Mutational analysis of a minibinder against a Mesorhizobium GGDEF domain-containing protein

The target is a GGDEF domain-containing protein from an unclassified Mesorhizobium, and the sequence used may cover only one of its domains. Its binding site consists mostly of loops, with residues 13–19, 56–58, 75–78 and 117–120 joined by a helical stretch at S8–Y10 and a strand at V60–D61. All structures and binding outcomes described here are computed predictions, and none comes from an assay.

Target sequence: MNRRALNSLYGERVFGPFMSVAMFDLDHFKRTNDIYGHPVGDRVLCRFAAVIKKYDRVGVDAFRLGGEEFALVMSRMTEDKAYDLASRIGVAFGTEVVPTPRGPLRSSVSGGIGFGKEDGSSLDEVLAEADRALYAAKNAGRNRVLVLDGKADGPALRSA

Starting binder sequence: MSRREELLEAFRRLEERLLELGVNREEVRRSMEKARGYSVEELEEVIMFDAYMVEVYERRARR

This is the structural model for those sequences.
Amino acid sequence: MNRRALNSLYGERVFGPFMSVAMFDLDHFKRTNDIYGHPVGDRVLCRFAAVIKKYDRVGVDAFRLGGEEFALVMSRMTEDKAYDLASRIGVAFGTEVVPTPRGPLRSSVSGGIGFGKEDGSSLDEVLAEADRALYAAKNAGRNRVLVLDGKADGPALRSA
Amino acid sequence: MSRREELLEAFRRLEERLLELGVNREEVRRSMEKARGYSVEELEEVIMFDAYMVEVYERRARR
């Protein structure tokens, strides 16, 4: 599903405390295309999409937002379970190897999670939190999923 | 009626309530489709979360 579908399904949804969004961005994807060509890059995208599909369940919907960016809406899960699910997707993708004429290609993904609040959040609020956590994951060295704890002094980061 | 069938019906009623409260019809349809194969334990879990989501929606509606 794409960005239009995300907005159609969830644009007016109330996100409570058991509902969250993970945003994923494939690490160094432009470099992959530059070195190995777009057909290899497309295979890497397909591999990530296939990894996400293995975790399909009630309350989990995946969306491709851009060339290398994905969103996963997770509901009916505690924050710890949502973090575990997103972290497991990241770990599983990190074990994928794409054969190429230049040798085996290993890829990784960075992720960030935003959580709905007790009295409800909008999709945009949850996405903004997820985006901030994703930015932090990239700055912390990529290949990880992070959450923010919401402290006023700045994000407290949690890694696997 | 088996315990599993009772829980499926309870889940259906909660999903119908969420639809009435404004949850997207396709979200509800996808949830019902995926739940058809769920165990008793899986159904008990999603029912608990659905009941809480109904409370969130009803609380916001009262404002």

The binder has 63 residues and three helices. Mutations always refer to the binder. Each trial mutates the best design so far, called the incumbent, and is compared with it.

Trial 1 introduces E26D+F49V. Binder E26, in helix 2, rests against target L9, and binder F49, in helix 3, lies on target F18, R76 and M77. With these mutations in the incumbent, predicted binding holds steady, and they are not retained. D26 hardly reaches target L9, while V49 keeps target F18 and R76 but loses M77. New salt bridges from binder E27 to target R76 and binder E45 to target K81 may offset the reduced packing.

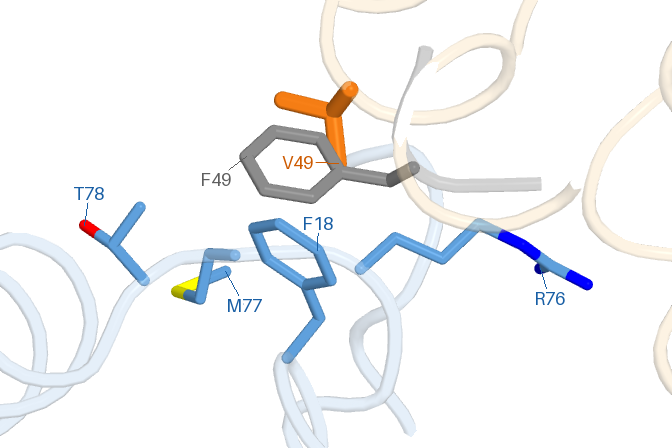
F49V beside target F18, R76, M77 and T78, with the old side chain gray, the new one orange and target residues blue. In every panel, a dashed line is a polar contact in that particular model; the text follows the consensus of the predictions, so the two can differ.

Trial 2 tests E15V+F49Y. Binder E15, in helix 1, forms a salt bridge with target R76, and F49 sits against target F18, R76 and M77. The pair appears detrimental to predicted binding and is dropped. V15 only grazes target R76, and Y49 loses target M77. Removing a charge partner of the arginine is a plausible cause, although the two effects cannot be separated.

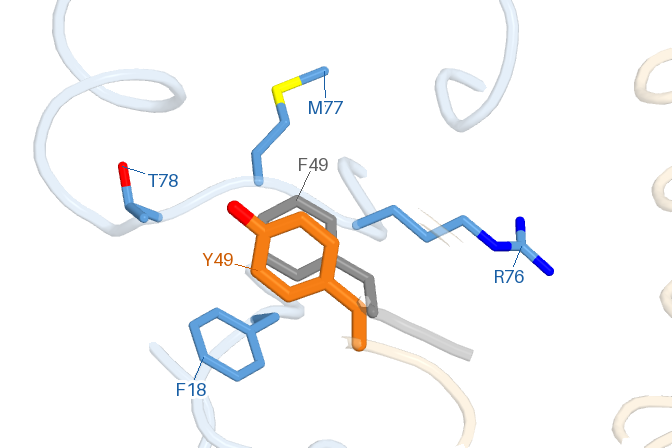
F49Y with target F18, R76, M77 and T78.

Trial 3 makes D50W, replacing a helix 3 aspartate that also pairs with target R76. Set against the incumbent, the variant is predicted to be a much weaker binder. It cannot be placed on the target with confidence. Tryptophan removes the negative charge and adds considerable bulk, either of which could disrupt the arrangement around the arginine.

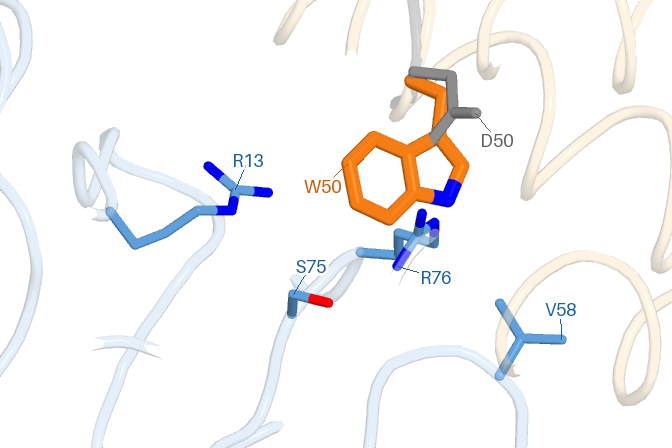
D50W laid onto the earlier design's pose, near target R13, V58, S75 and R76.

Trial 4 examines E27R in helix 2, where the glutamate lies against target Y10 and R13 and forms a salt bridge with the latter. Predicted affinity is far lower than the incumbent's. No reliable binding pose emerges, probably because the charge reversal turns attraction to target R13 into repulsion.

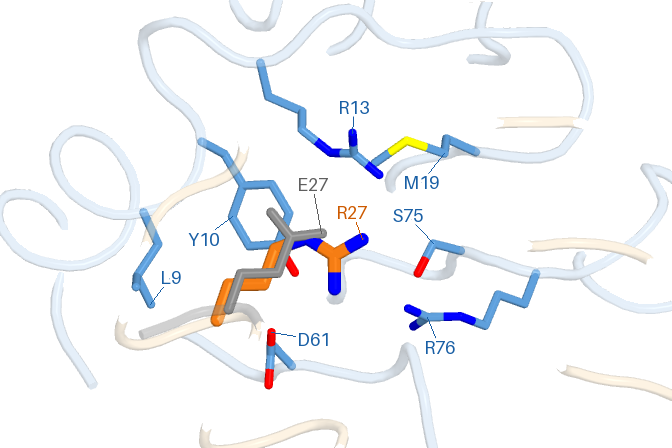
E27R with nearby target residues including Y10, R13 and R76.

Trial 5 combines L19E+R29E, in helices 1 and 2. Neither original residue touches the target consistently. When the pair is introduced, modelled binding stays about level, and the incumbent stands. The glutamates also stay clear of the target, though binder F49 loses target M77. Extra negative charge seems to offer little without a partner in reach.

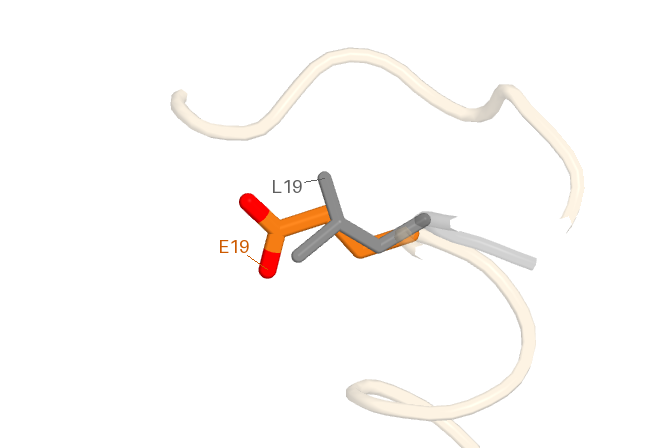
L19E, with no target residue close enough to be drawn.

Trial 6 introduces E27S+D50E, altering the binder's partners for target R13 and R76, respectively. The combination appears harmful to predicted binding and is rejected. Its pose is uncertain. Serine cannot form a salt bridge, and glutamate carries its charge one carbon farther out than aspartate, so either mutation could be responsible.

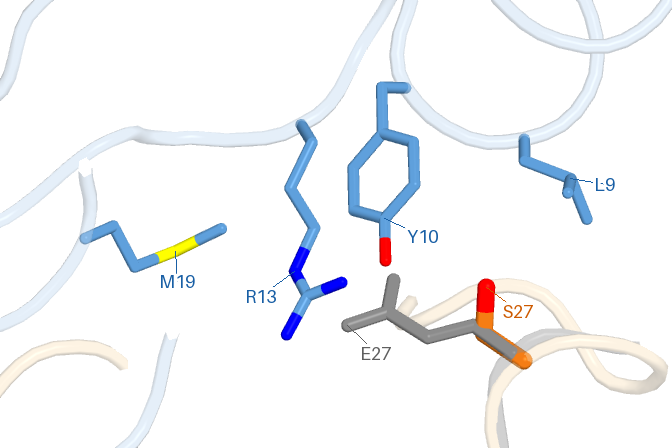
E27S with target L9, Y10, R13 and M19.

Trial 7 tests N24I+R30F. Binder N24, in the loop before helix 2, hydrogen-bonds to the backbone of target S8 and touches L9. Binder R30 contacts target M1 and forms a salt bridge with D61. This variant is expected to bind far more weakly than the incumbent, and it has no dependable pose. Neither hydrophobic side chain can supply the polar interaction it replaces, which may explain the loss, but their shares are unknown.

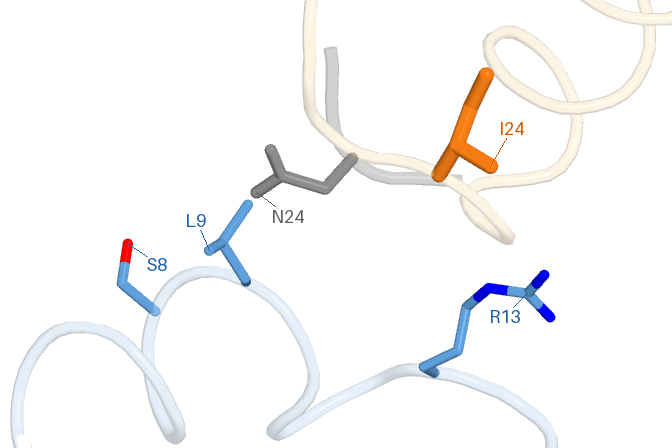
N24I laid onto the earlier design's pose, near target S8, L9 and R13.

Trial 8 makes S31Y+D50L. Binder S31, in helix 2, lies at the margin of target V58 and R76, while D50 pairs with that arginine. Computed affinity is much lower, and the variant cannot be positioned confidently. Leucine removes a charge partner and tyrosine may crowd the same region, so there are two likely causes.

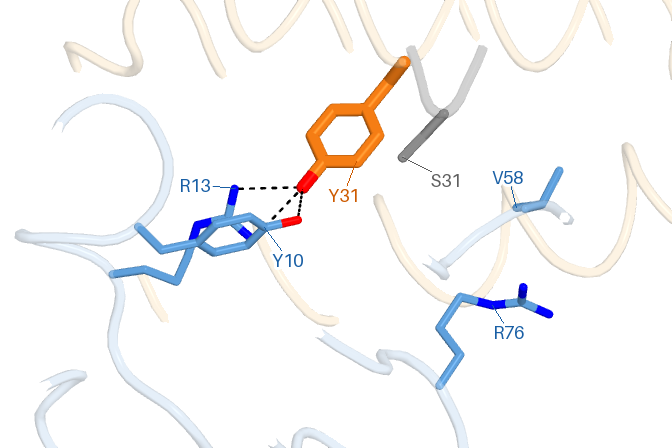
S31Y with target Y10, R13, V58 and R76.

Trial 9 examines R60L, near the end of helix 3. The arginine rests on target V14 and hydrogen-bonds to the backbone of target D119. When R60L is introduced, predicted binding improves, and the variant becomes the incumbent. L60 lies against target D119, while binder Y52 loses its contact with target P17 and its hydrogen bond to E118. The contacts do not explain the gain.

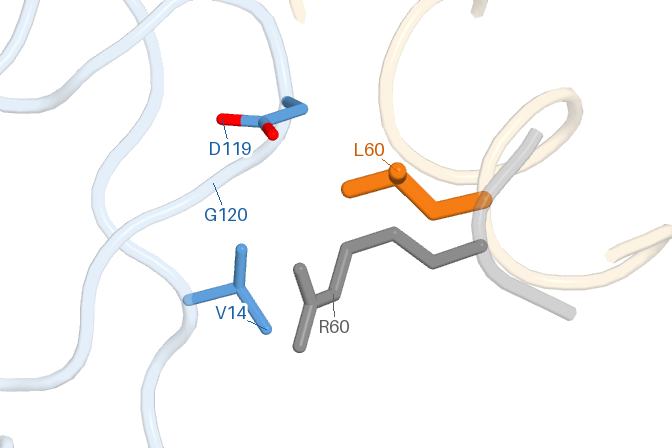
R60L with target V14, D119 and G120.

Trial 10 introduces V46L into the R60L design, at a helix 3 position touching target V58 and R76. The mutation appears inconsequential for predicted binding and is not kept. L46 retains target V58 but loses R76, and binder Y52 regains target P17. Either aliphatic side chain seems adequate against the target valine.

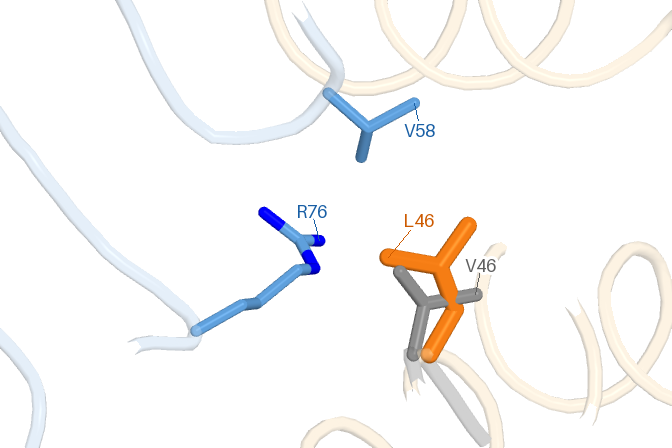
V46L with target V58 and R76.

Trial 11 tests D50S+L60R. Binder D50 pairs with target R76, and L60 touches target D119. Relative to the incumbent, the variant is a weaker binder in the prediction and is discarded. S50 scarcely reaches target R76, while R60 recovers its original contacts. Losing the salt bridge probably costs something, but reversing R60L could itself account for the decline.

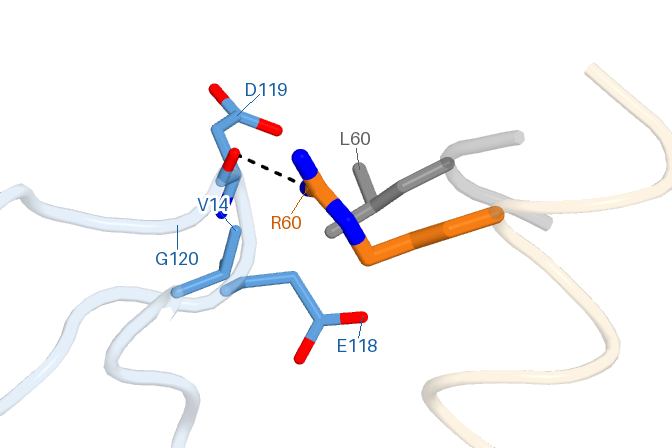
L60R with target V14, E118, D119 and G120.

Trial 12 makes S31K, replacing the serine that lightly brushes target V58 and R76. Predicted affinity falls far below the incumbent's, and no trustworthy pose is found. A long, positive side chain probably both crowds and repels target R76. Even a position with little contact can therefore be tightly constrained.

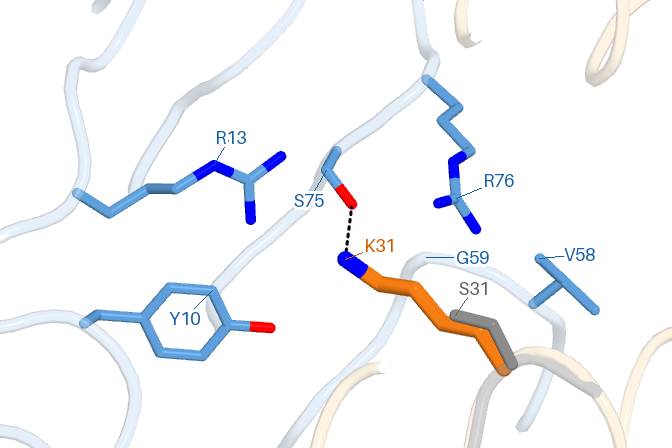
S31K with nearby target residues including R13, V58 and R76.

Trial 13 examines Y52L in helix 3, where the incumbent's tyrosine lies against target F18. With this mutation, modelled binding strengthens, and the incumbent becomes Y52L+R60L. Leucine preserves the contact with target F18, and binder E27 gains a salt bridge to target R76. The tyrosine had already lost its hydrogen bond to target E118, so a smaller, wholly nonpolar side chain may suit the phenylalanine at little cost.

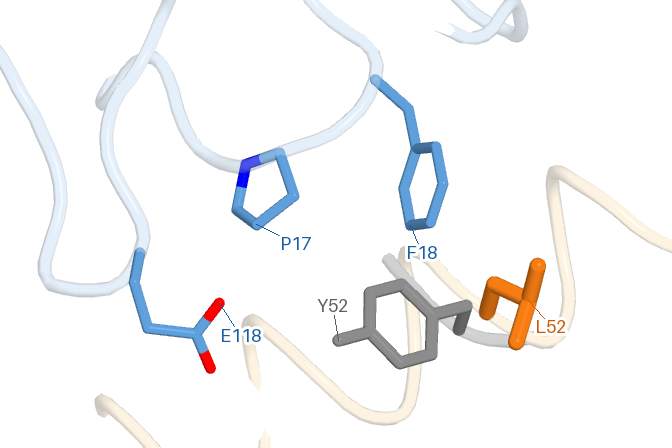
Y52L with target P17, F18 and E118.

Trial 14 combines Y38E+V56W. Binder Y38, in the loop before helix 3, touches target V58 and hydrogen-bonds to its backbone. Binder V56, in helix 3, contacts target P17. The pair appears beneficial to predicted binding, and both mutations join the incumbent. E38 keeps the interactions with target V58 and adds a salt bridge to R57. W56 spreads across target V14–P17, M19, E118 and G120 and hydrogen-bonds to the E118 backbone. The broad indole ring seems well suited to these glycine-containing loops, but neither mutation is tested alone, so the credit belongs to the pair.

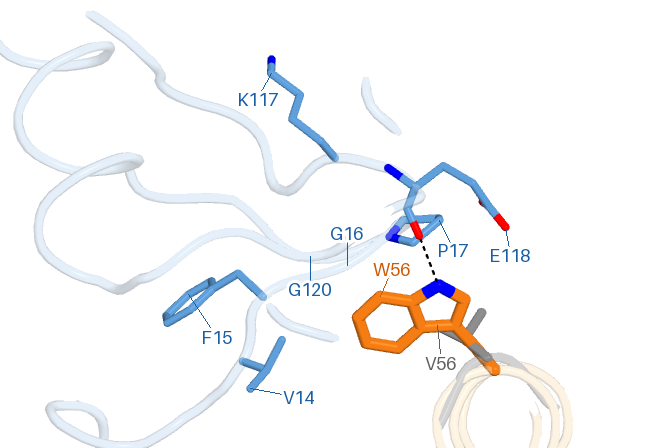
V56W with target V14–P17, K117, E118 and G120.

Trial 15 introduces L18H+F49I. Binder L18, in helix 1, only skims target R76, while F49 now covers target F18, R76, M77 and T78. The variant is predicted to bind less well than the incumbent and is set aside. H18 remains marginal, and I49 loses target M77 and T78. Reduced coverage may contribute, but the valine-containing variant in trial 1 held level, so the histidine or shifts elsewhere may also matter.

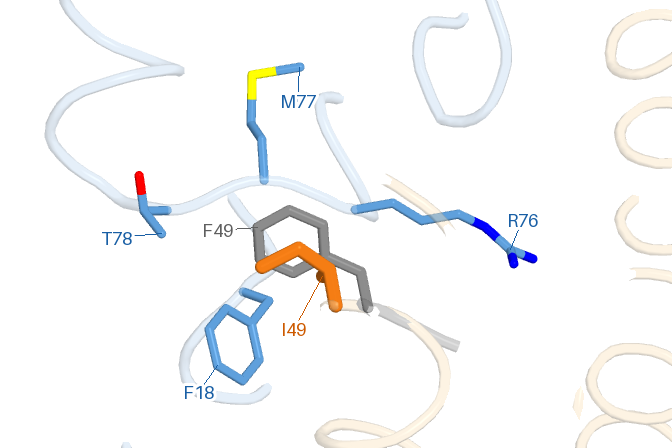
F49I with target F18, R76, M77 and T78.

Trial 16 tests E15Y, replacing the helix 1 glutamate paired with target R76. Expected affinity is far lower than the incumbent's. Y15 still touches the arginine and hydrogen-bonds to it, but the salt bridge is gone, as is that between binder E38 and target R57. Together with trial 2, this suggests that position 15 needs a negative charge, for which neutral contact is a poor substitute.

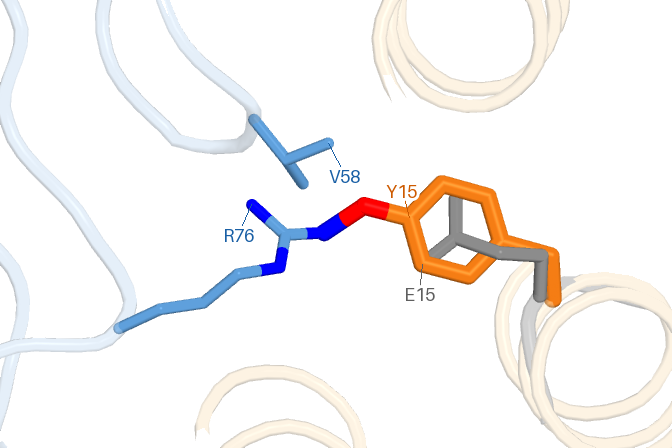
E15Y with target V58 and R76.

Trial 17 makes E38L+W56K. Binder E38 engages target R57 and V58, and W56 spans the target loops around P17 and E118. When both are replaced, predicted binding declines sharply, and the incumbent is retained. L38 keeps only its packing against target V58. K56 forms a salt bridge with target E118, while binder R59 loses its own bridge to that residue. The new ion pair evidently cannot make up for the combined losses at the two positions.

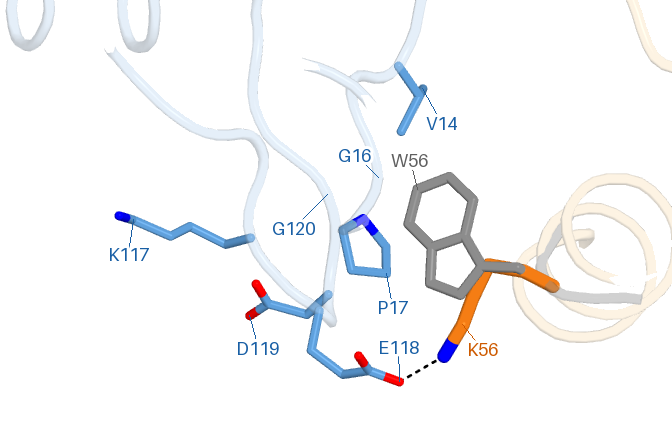
W56K with target residues including V14, P17, E118 and G120.

Trial 18 examines S31N, at the serine bordering target V58 and R76. It appears neutral for predicted binding and is not adopted. N31 settles against target V58, while binder E38 and E45 lose their salt bridges to target R57. Given the lysine and tyrosine variants, the position seems to tolerate small, uncharged polar residues.

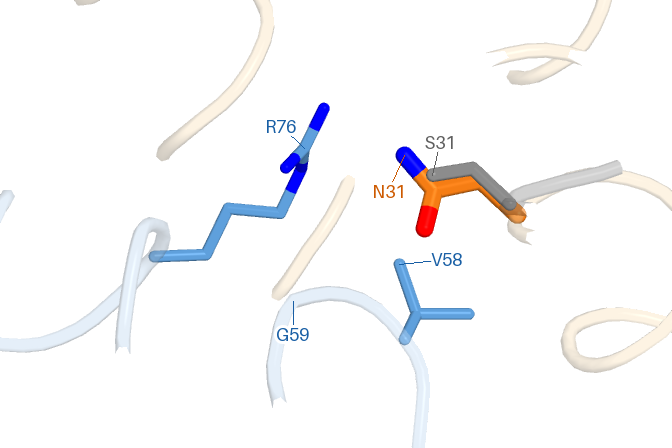
S31N with target V58, G59 and R76.

The best design overall is the incumbent from trial 14, Y38E+Y52L+V56W+R60L. It is predicted to bind far better than the starting design, and its interface is modelled with confidence.

Final binder sequence: MSRREELLEAFRRLEERLLELGVNREEVRRSMEKARGESVEELEEVIMFDALMVEWYERLARR

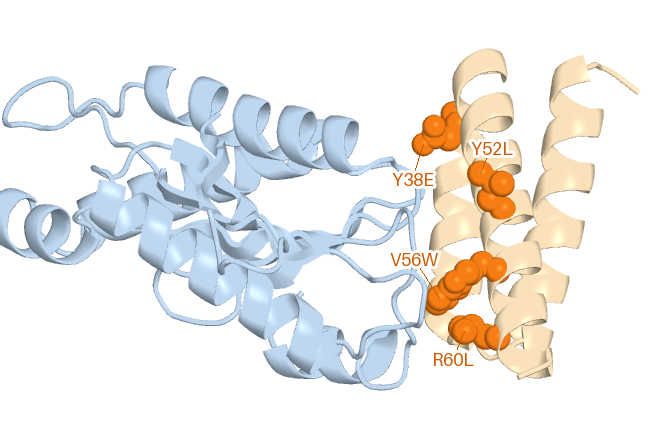
The final complex, with the target pale blue, the binder pale orange and side chains that differ from the start shown as orange spheres.

The predictions favor a binder that meets the target's arginines with well-placed acidic side chains: E15 and D50 for target R76, and E27 for target R13. Binder E38 and E45 pair with target R57, although those bridges can lapse with little net effect. Binder N24 and R30, changed only together, supply polar contacts to target S8 and D61. Binder K34, which bridges target D56 and D61, is untested.

On helix 3, the predictions favor nonpolar packing: valine or leucine at 46 against target V58, phenylalanine at 49 and leucine at 52 against target F18, and, alongside E38, tryptophan at 56 across the target loops at 14–19 and 118–120. Leucine is preferred to arginine at 60, for reasons that remain unclear. Position 31 is best kept small and uncharged. The changes to avoid are positive charge at 27 or 31, bulky neutral residues in place of the acids at 15 and 50, and joint removal of E38 and W56.